# Mutating a minibinder against an IclR-type HTH protein

Target, an HTH iclR-type domain-containing protein from Eubacteriales: MEKDRYLLSSLNNALCLLDLLSHASSLSLAELTHLSGMDKASVFRSLYTLEKNGYVQKLPEARYRLGMKFLYYGNLVAAQQDIVTAARPALQNLTLRCKLAVHLSCLNQERIVTICKEESPYDIQVTARVGMNAPAYATAMGQAILAFLPEKQLDVLLKYKNL

Starting binder, 69 residues: MKILESEQIGDGIYILTEEDNNLYLVYKKDNLQFVVEADSGGKKEIPSKEEVKELLRDIAKVLEDFFNR

Backbone model:
């Protein structure tokens, strides 16, 4: 990809630095400048911003590593995996005994997100992939959840549908 | 969406529903909402519908146990 007119280059650069940090226990400002190909001032400003928001930790002698914000986000993502682990045997049992595809999804803001699925061994049809999401109002699973939300919460979700 | 049954379990509630020959378990607790879809794959009827409902109730208990720890 050459230039994407919607790409925010400063954000993309910061994400690049995070990727570089993911491959080492720490990297210096000089190492990050070299590896990224960015100018030193841009690297410094990106690291400053990332540190201010908790995504990078500054260490002595101008070294940097990934910050604790990623542990917090990782724990939130891991909570979804914990429910998948707890539910998977029961989902598998339903699929195998009744020969049906089974999907487990959750409402995340106004979107339905599939977090586990079991394919029927007897069906050849392709189903939604884990992690795929859609507006809740546009899917049968989302409509099932929306039908039983408290009226106040439903009104909020429907207003965002129109924005 | 046709409601087949509902029951409060712990601090949550499950609701079994049916639409378009699919069965759905909706589980609600506080701000957490989950749905399990038993997908008929476009068939006119769900084979062993009562067994599917029983197994969906078992899944509701698994979800309740998970969130009430």
């Amino acid at each position: 990809m050459e230039k994407d007119r919607y790409l925010l280059s400063s954000l993309n650069n910061a994400l690049c630095l995070l990727d570089l940090l993911s491959h080492a226990s720490s990297l210096s400002l000089a190492e990050l400048t070299h590896l990224s190909g960015m100018d030193k001032a841009s690297v410094f400003r990106s690291l400053y911003t990332l540190e201010k928001n908790g995504y990078v930790q500054k260490l002595p002698e101008a070294r940097y590593r990934l910050g604790m914000k990623f542990l917090y986000y990782g724990n939130l993502v891991a909570a979804q995996q914990d429910i998948v682990t707890a539910a998977r045997p029961a989902l598998q049992n339903l699929t195998l005994r009744c020969k049906l595809a089974v999907h487990l999804s959750c409402l995340n803001q106004e979107r339905i997100v599939t977090i586990c699925k079991e394919e029927s061994p007897y069906d050849i049809q392709v189903t939604a992939r884990v992690g795929m999401n859609a507006p809740a109002y546009a899917t049968a699973m989302g409509q099932a959840i929306l039908a039983f939300l408290p009226e106040k919460q439903l009104d909020v979700l429907l207003k965002y549908k129109n924005l | 969406m046709k409601i087949l049954e509902s029951e409060q379990i712990g601090d949550g509630i499950y609701i079994l529903t049916e639409e378009d020959n699919n069965l759905y378990l909706v589980y609600k607790k506080d701000n957490l909402q989950f749905v399990v879809e038993a997908d008929s794959g476009g068939k006119k009827e769900i084979p062993s519908k009562e067994e599917v409902k029983e197994l969906l109730r078992d899944i509701a208990k698994v979800l309740e146990d998970f969130f009430n720890r």

Below, residue numbers up to 69 belong to the binder and all higher ones to the target. The site has three parts. Binder strand 4 pairs with the target backbone from A101 to L107. The binder helix lies along the target surface from D82 to C98, and the binder's sheet covers a target helix spanning A140 to F148.

All structures and binding effects here are computed and would need experimental confirmation. Each step mutates the template, the best design so far.

Step 1. V35T in the binder is predicted to weaken binding. This strand 4 residue still pairs with the S105 backbone and touches M141, but loses side-chain packing on S105 and I145. Threonine trades a methyl for a hydroxyl, which probably suits this nonpolar patch poorly. The template stays.

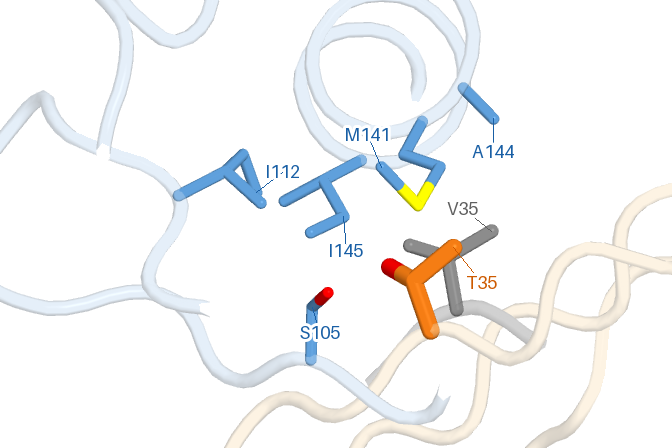
V35T near target S105, M141 and I145, with the old side chain gray, the new one orange and target residues blue. The close-ups each come from a single predicted structure, whose polar contacts are dashed; some don't hold up in repeat predictions, and the text doesn't count them.

Step 2. I'd call I3E, D39E and F66A together a predicted loser for binding. Loop residue 3 leaves F148, loop residue 39 keeps only its backbone bond to A101, and helix residue 66 loses D82. Reduced nonpolar coverage may be the cost, though the mutations cannot be separated. None is kept.

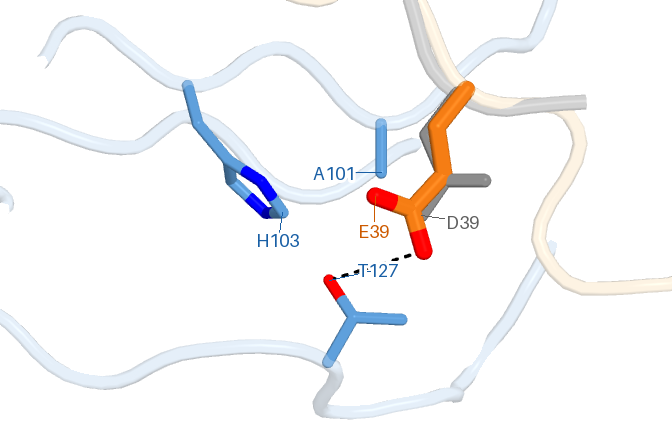
D39E beside target A101 and H103.

Step 3. After Q33N, the binder shows a predicted gain in affinity over the template. The shorter amide on strand 4 retains the L107 backbone bond and contact with L107 and I145. It gives up L149, and F34 loses I83, so the contacts do not explain the gain. Q33N enters the template.

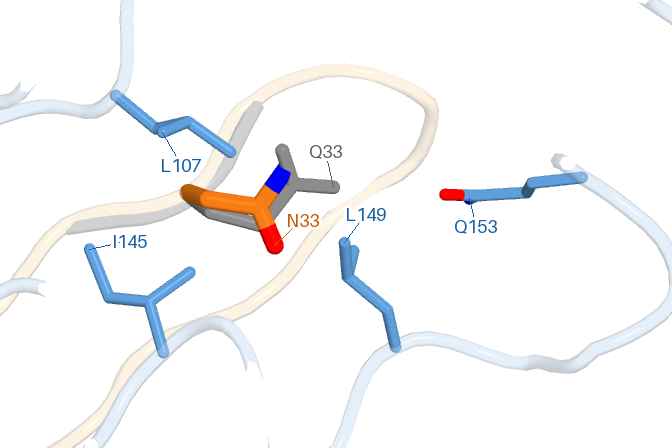
Q33N among target L107, I145, L149 and Q153.

Step 4. The short version for E37L: likely no change in modelled binding. On strand 4, leucine replaces glutamate's side-chain hydrogen bond to H103 with packing, while the backbone pairing and M141 contact persist. That side-chain bond seems replaceable. The template keeps E37.

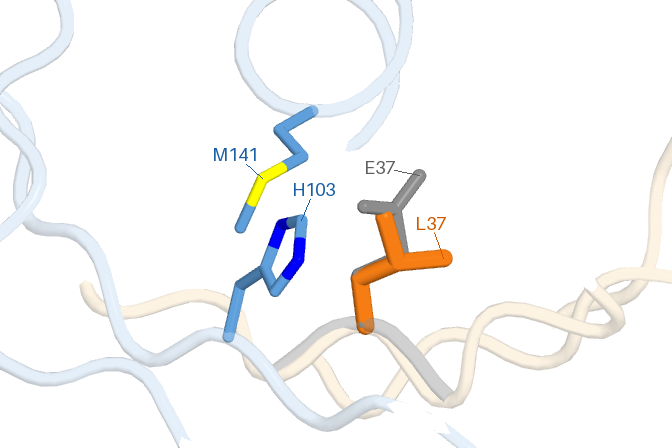
E37L beside target H103 and M141.

Step 5. Where F34M, V35Q and E51D are made, predicted affinity falls steeply. M34 misses I115. Q35 hydrogen-bonds to the M141 backbone but loses I145, echoing the polar swap in step 1. On the helix, D51 lacks the salt bridge to R97, plausibly because aspartate is shorter. All are discarded.

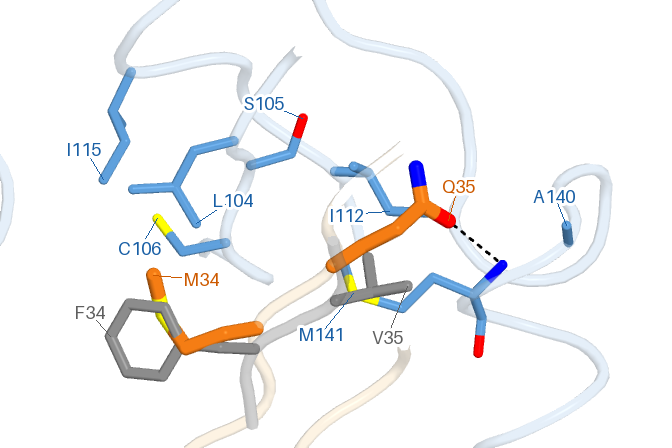
V35Q and F34M near target L104, S105, C106, I115 and M141.

Step 6. I15W, F34V and V36T are together predicted to leave binding about as it is. W15 on strand 2 contacts F148 as isoleucine did, and position 36 only grazes the target before and after. V34 holds L104 but loses C106 and I115, so a smaller residue is tolerated in this combination. The template stands.

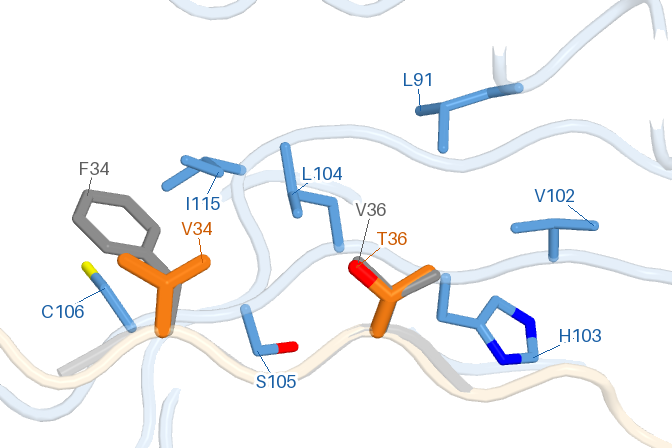
F34V and V36T facing target L91, L104, C106 and I115.

Step 7. I'd call V36I, E51Y and L56V a heavy loser for predicted binding. I36 gains L104 and helix residue V56 still meets L94, but Y51 turns the R97 salt bridge into a neutral hydrogen bond. V52 also loses L94 and C98, suggesting a less well seated helix. The set is dropped.

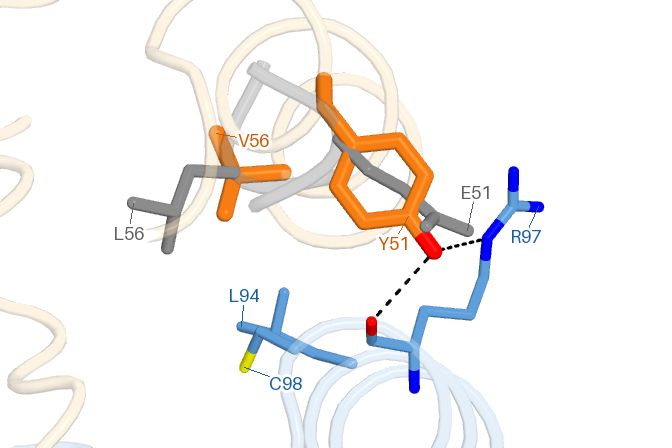
E51Y and L56V against target L94, R97 and C98.

Step 8. After I3L, A38S and L56A, the model shows a large loss in affinity. L3 retains F148, and position 38 on strand 4 remains marginal. A56 no longer reaches L94, and V52 again loses L94 and C98. Lost helix packing is a plausible cause, though not an isolated one. Nothing carries forward.

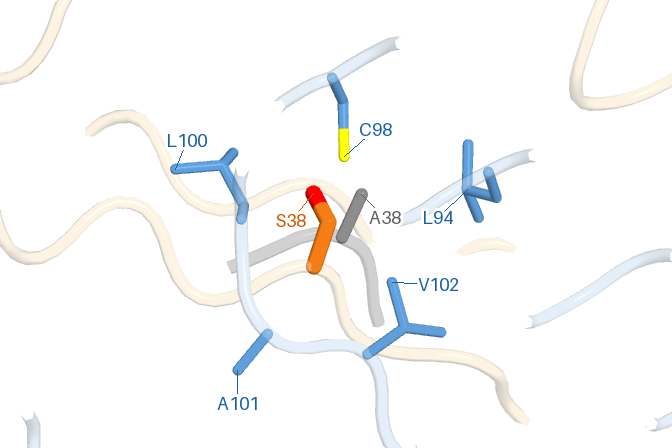
A38S near target L100, A101 and V102.

Step 9. The short version for K43Q: predicted binding is about unchanged. This loop lysine only brushes D123, and glutamine has no stable contact, so the charge probably contributes little here. K43 stays.

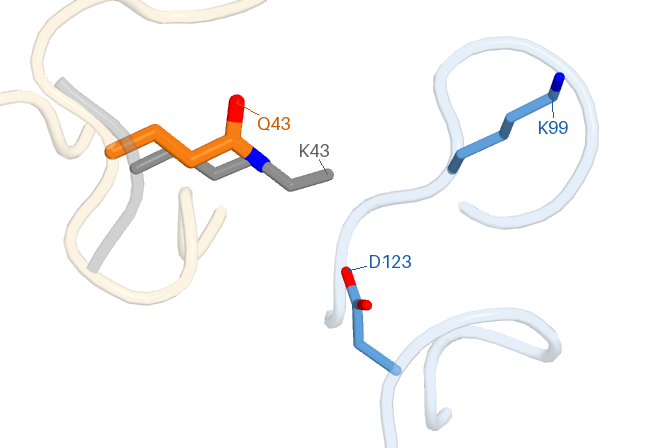
K43Q with target K99 and D123.

Step 10. Where N31S, E37D and L56I are made, computed affinity drops sharply. The model cannot place the binder reliably, so there are no new contacts to read. In the template, loop residue N31 has no steady partner, E37 meets H103 and M141, and L56 rests on L94. The template is retained.

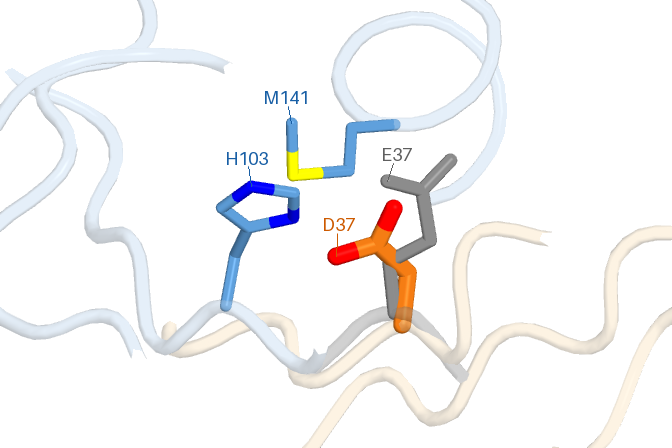
E37D with target H103 and M141.

Step 11. N31L, F34E and L56K are predicted to weaken binding greatly. Again no trustworthy pose emerges. Charges replace the side chains that met L104, C106 and I115 (position 34) and L94 (position 56), and burying them would presumably be costly. None is adopted.

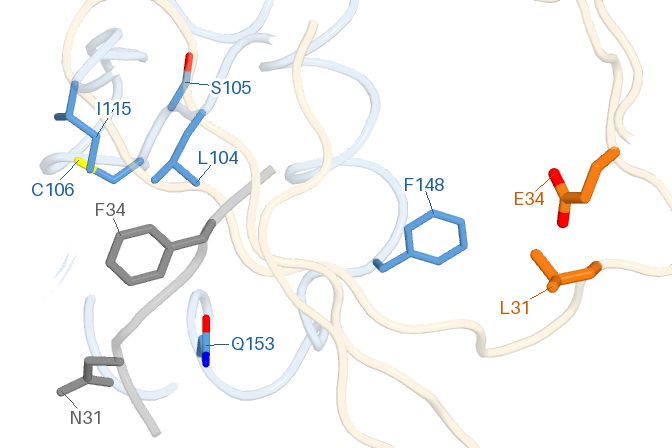
F34E and N31L laid onto the earlier design's pose, with target L104, C106, I115 and Q153.

Step 12. I'd call F34I, E37M and F66H neutral for predicted binding. I34 keeps only L104, M37 packs against H103 and M141 much as leucine did, and H66 preserves the contacts with D82, I83 and A86. Small gains and losses could be cancelling. The template is unchanged.

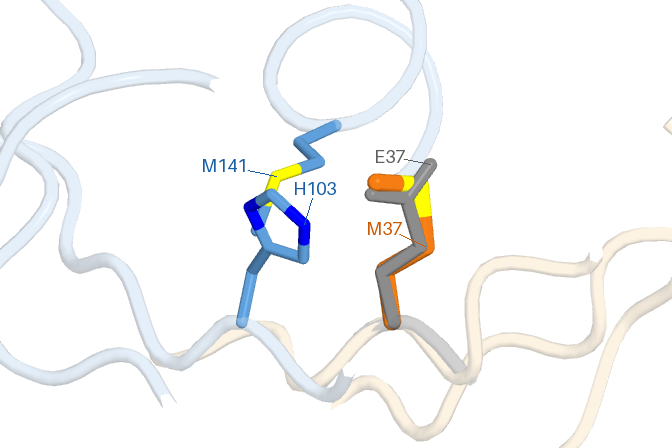
E37M beside target H103 and M141.

Step 13. After K28R, E37M and L63F, predicted affinity rises above the template's. R28 on strand 3 exchanges packing on F148 for a hydrogen bond to its backbone and contact with P150. M37 lies against H103 and M141. On the helix, the larger F63 keeps I83 and reaches L104, perhaps filling the space between them. No single mutation can take the credit, and all three enter the template.

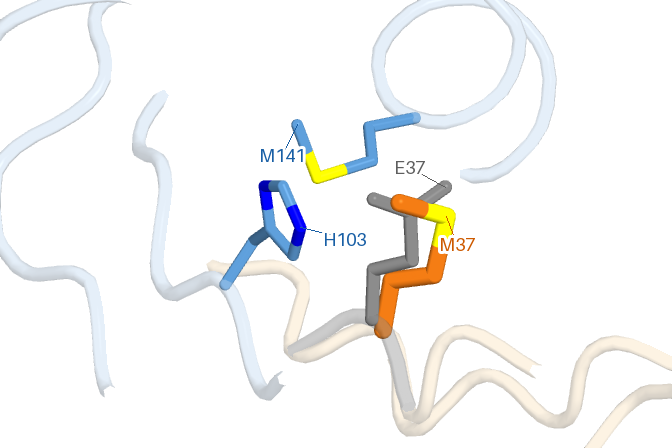
E37M with target H103 and M141.

Step 14. The short version for M1Q, Y24L and N33V: likely worse binding in the model. At the N-terminus, Q1 gains a hydrogen bond to the A144 backbone but loses F148. L24 on strand 3 loses A140 and A144, which the tyrosine ring covered. Valine cannot make the hydrogen bond to Q153 that N33 shows in this template. Any of these may matter, and the set is dropped.

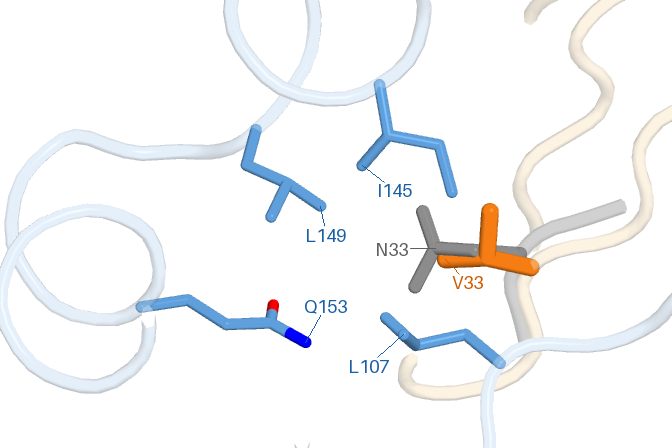
N33V among target L107, I145, L149 and Q153.

Step 15. Where I13A, Y14R and K43R are made, predicted affinity climbs. Position 13 has no stable contact either way, and R43 only skims K99 and L100. On strand 2, R14 gains F148 and L16 gains A144, while I15 and T17 leave F148. M1 also leaves F148, adding A140 and a backbone hydrogen bond to Q143. This edge of the sheet may sit better, but the cause is unresolved. All three are kept.

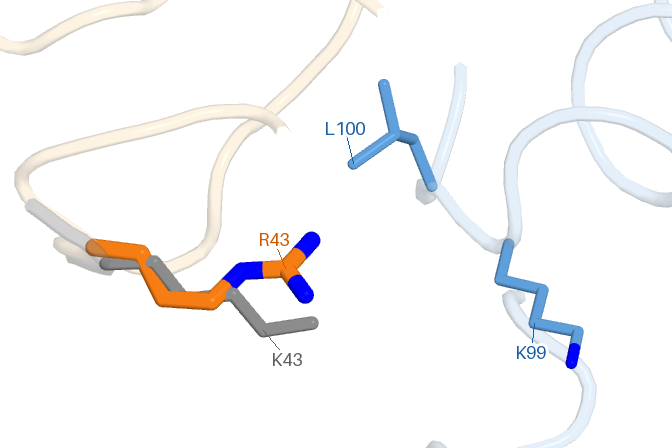
K43R near target K99 and L100.

Step 16. F34L in the binder is predicted to weaken binding. Leucine holds L104 and C106 but loses I83 and I115, which suggests the ring fills this pocket better. Valine and isoleucine were tolerated alongside other mutations in an earlier template, so the preference may depend on context. F34 stays.

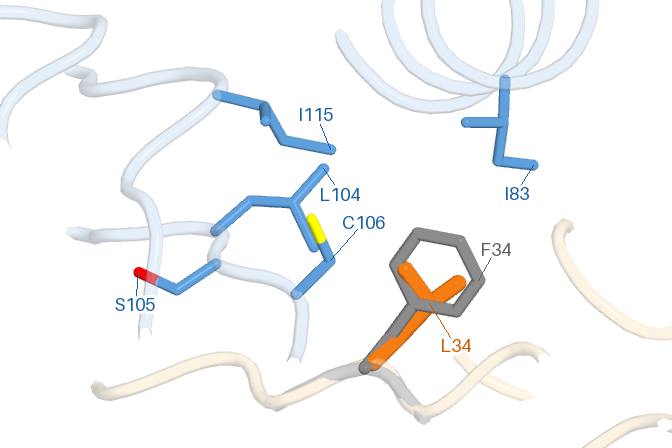
F34L among target I83, L104, C106 and I115.

Step 17. I'd call R14Y, R28T and N31K a loser for predicted binding. Y14 still contacts F148 and position 31 still only grazes Q153, but the short T28 loses P150. The N33–Q153 and M1–Q143 hydrogen bonds also disappear, so the rim of the interface may loosen. The template stands.

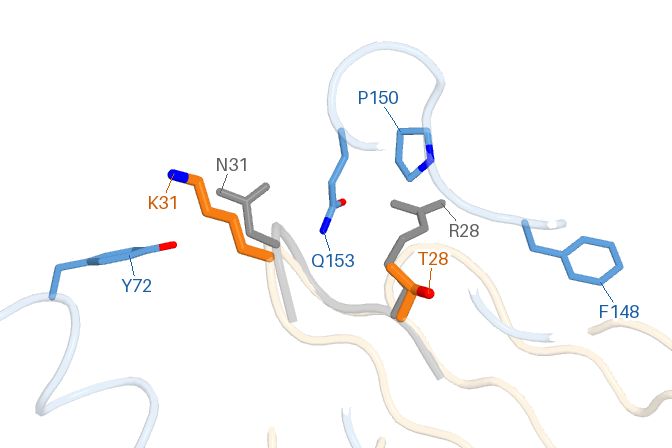
R28T and N31K near target F148, P150 and Q153.

The best design is the step 15 template, carrying I13A, Y14R, K28R, Q33N, E37M, K43R and L63F. It is predicted to bind far better than the start, with a confidently modelled interface.

Final binder: MKILESEQIGDGARILTEEDNNLYLVYRKDNLNFVVMADSGGRKEIPSKEEVKELLRDIAKVFEDFFNR

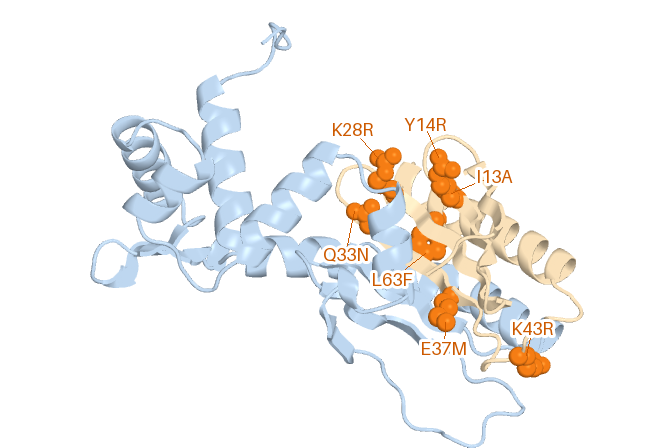
The final complex, with the target pale blue, the binder pale orange and side chains that differ from the start as orange spheres.

## What the target wants

The predictions favor a strand whose backbone pairs with target L107, S105, H103 and A101 through binder positions 33, 35, 37 and 39. Single mutations support asparagine over glutamine at 33, phenylalanine over leucine at 34, and nonpolar valine over threonine at 35. Position 37 accepts glutamate, leucine or methionine against H103 and M141.

The other preferences are less certain, since they rest on contacts and combined mutations. On the binder helix, the predictions favor E51 paired with target R97, V52 and L56 against L94, and aromatic rings at 63 and 66 near I83. Over target A140 to P150, they favor broad packing from M1, I3, R14, L16 and Y24, with a long side chain at 28.

The changes to avoid are polar residues at 35, charge in the pocket at 34, and replacement of E51 or L56. Every variant altered at 51 or 56 is predicted to bind far worse, although each also carries other mutations.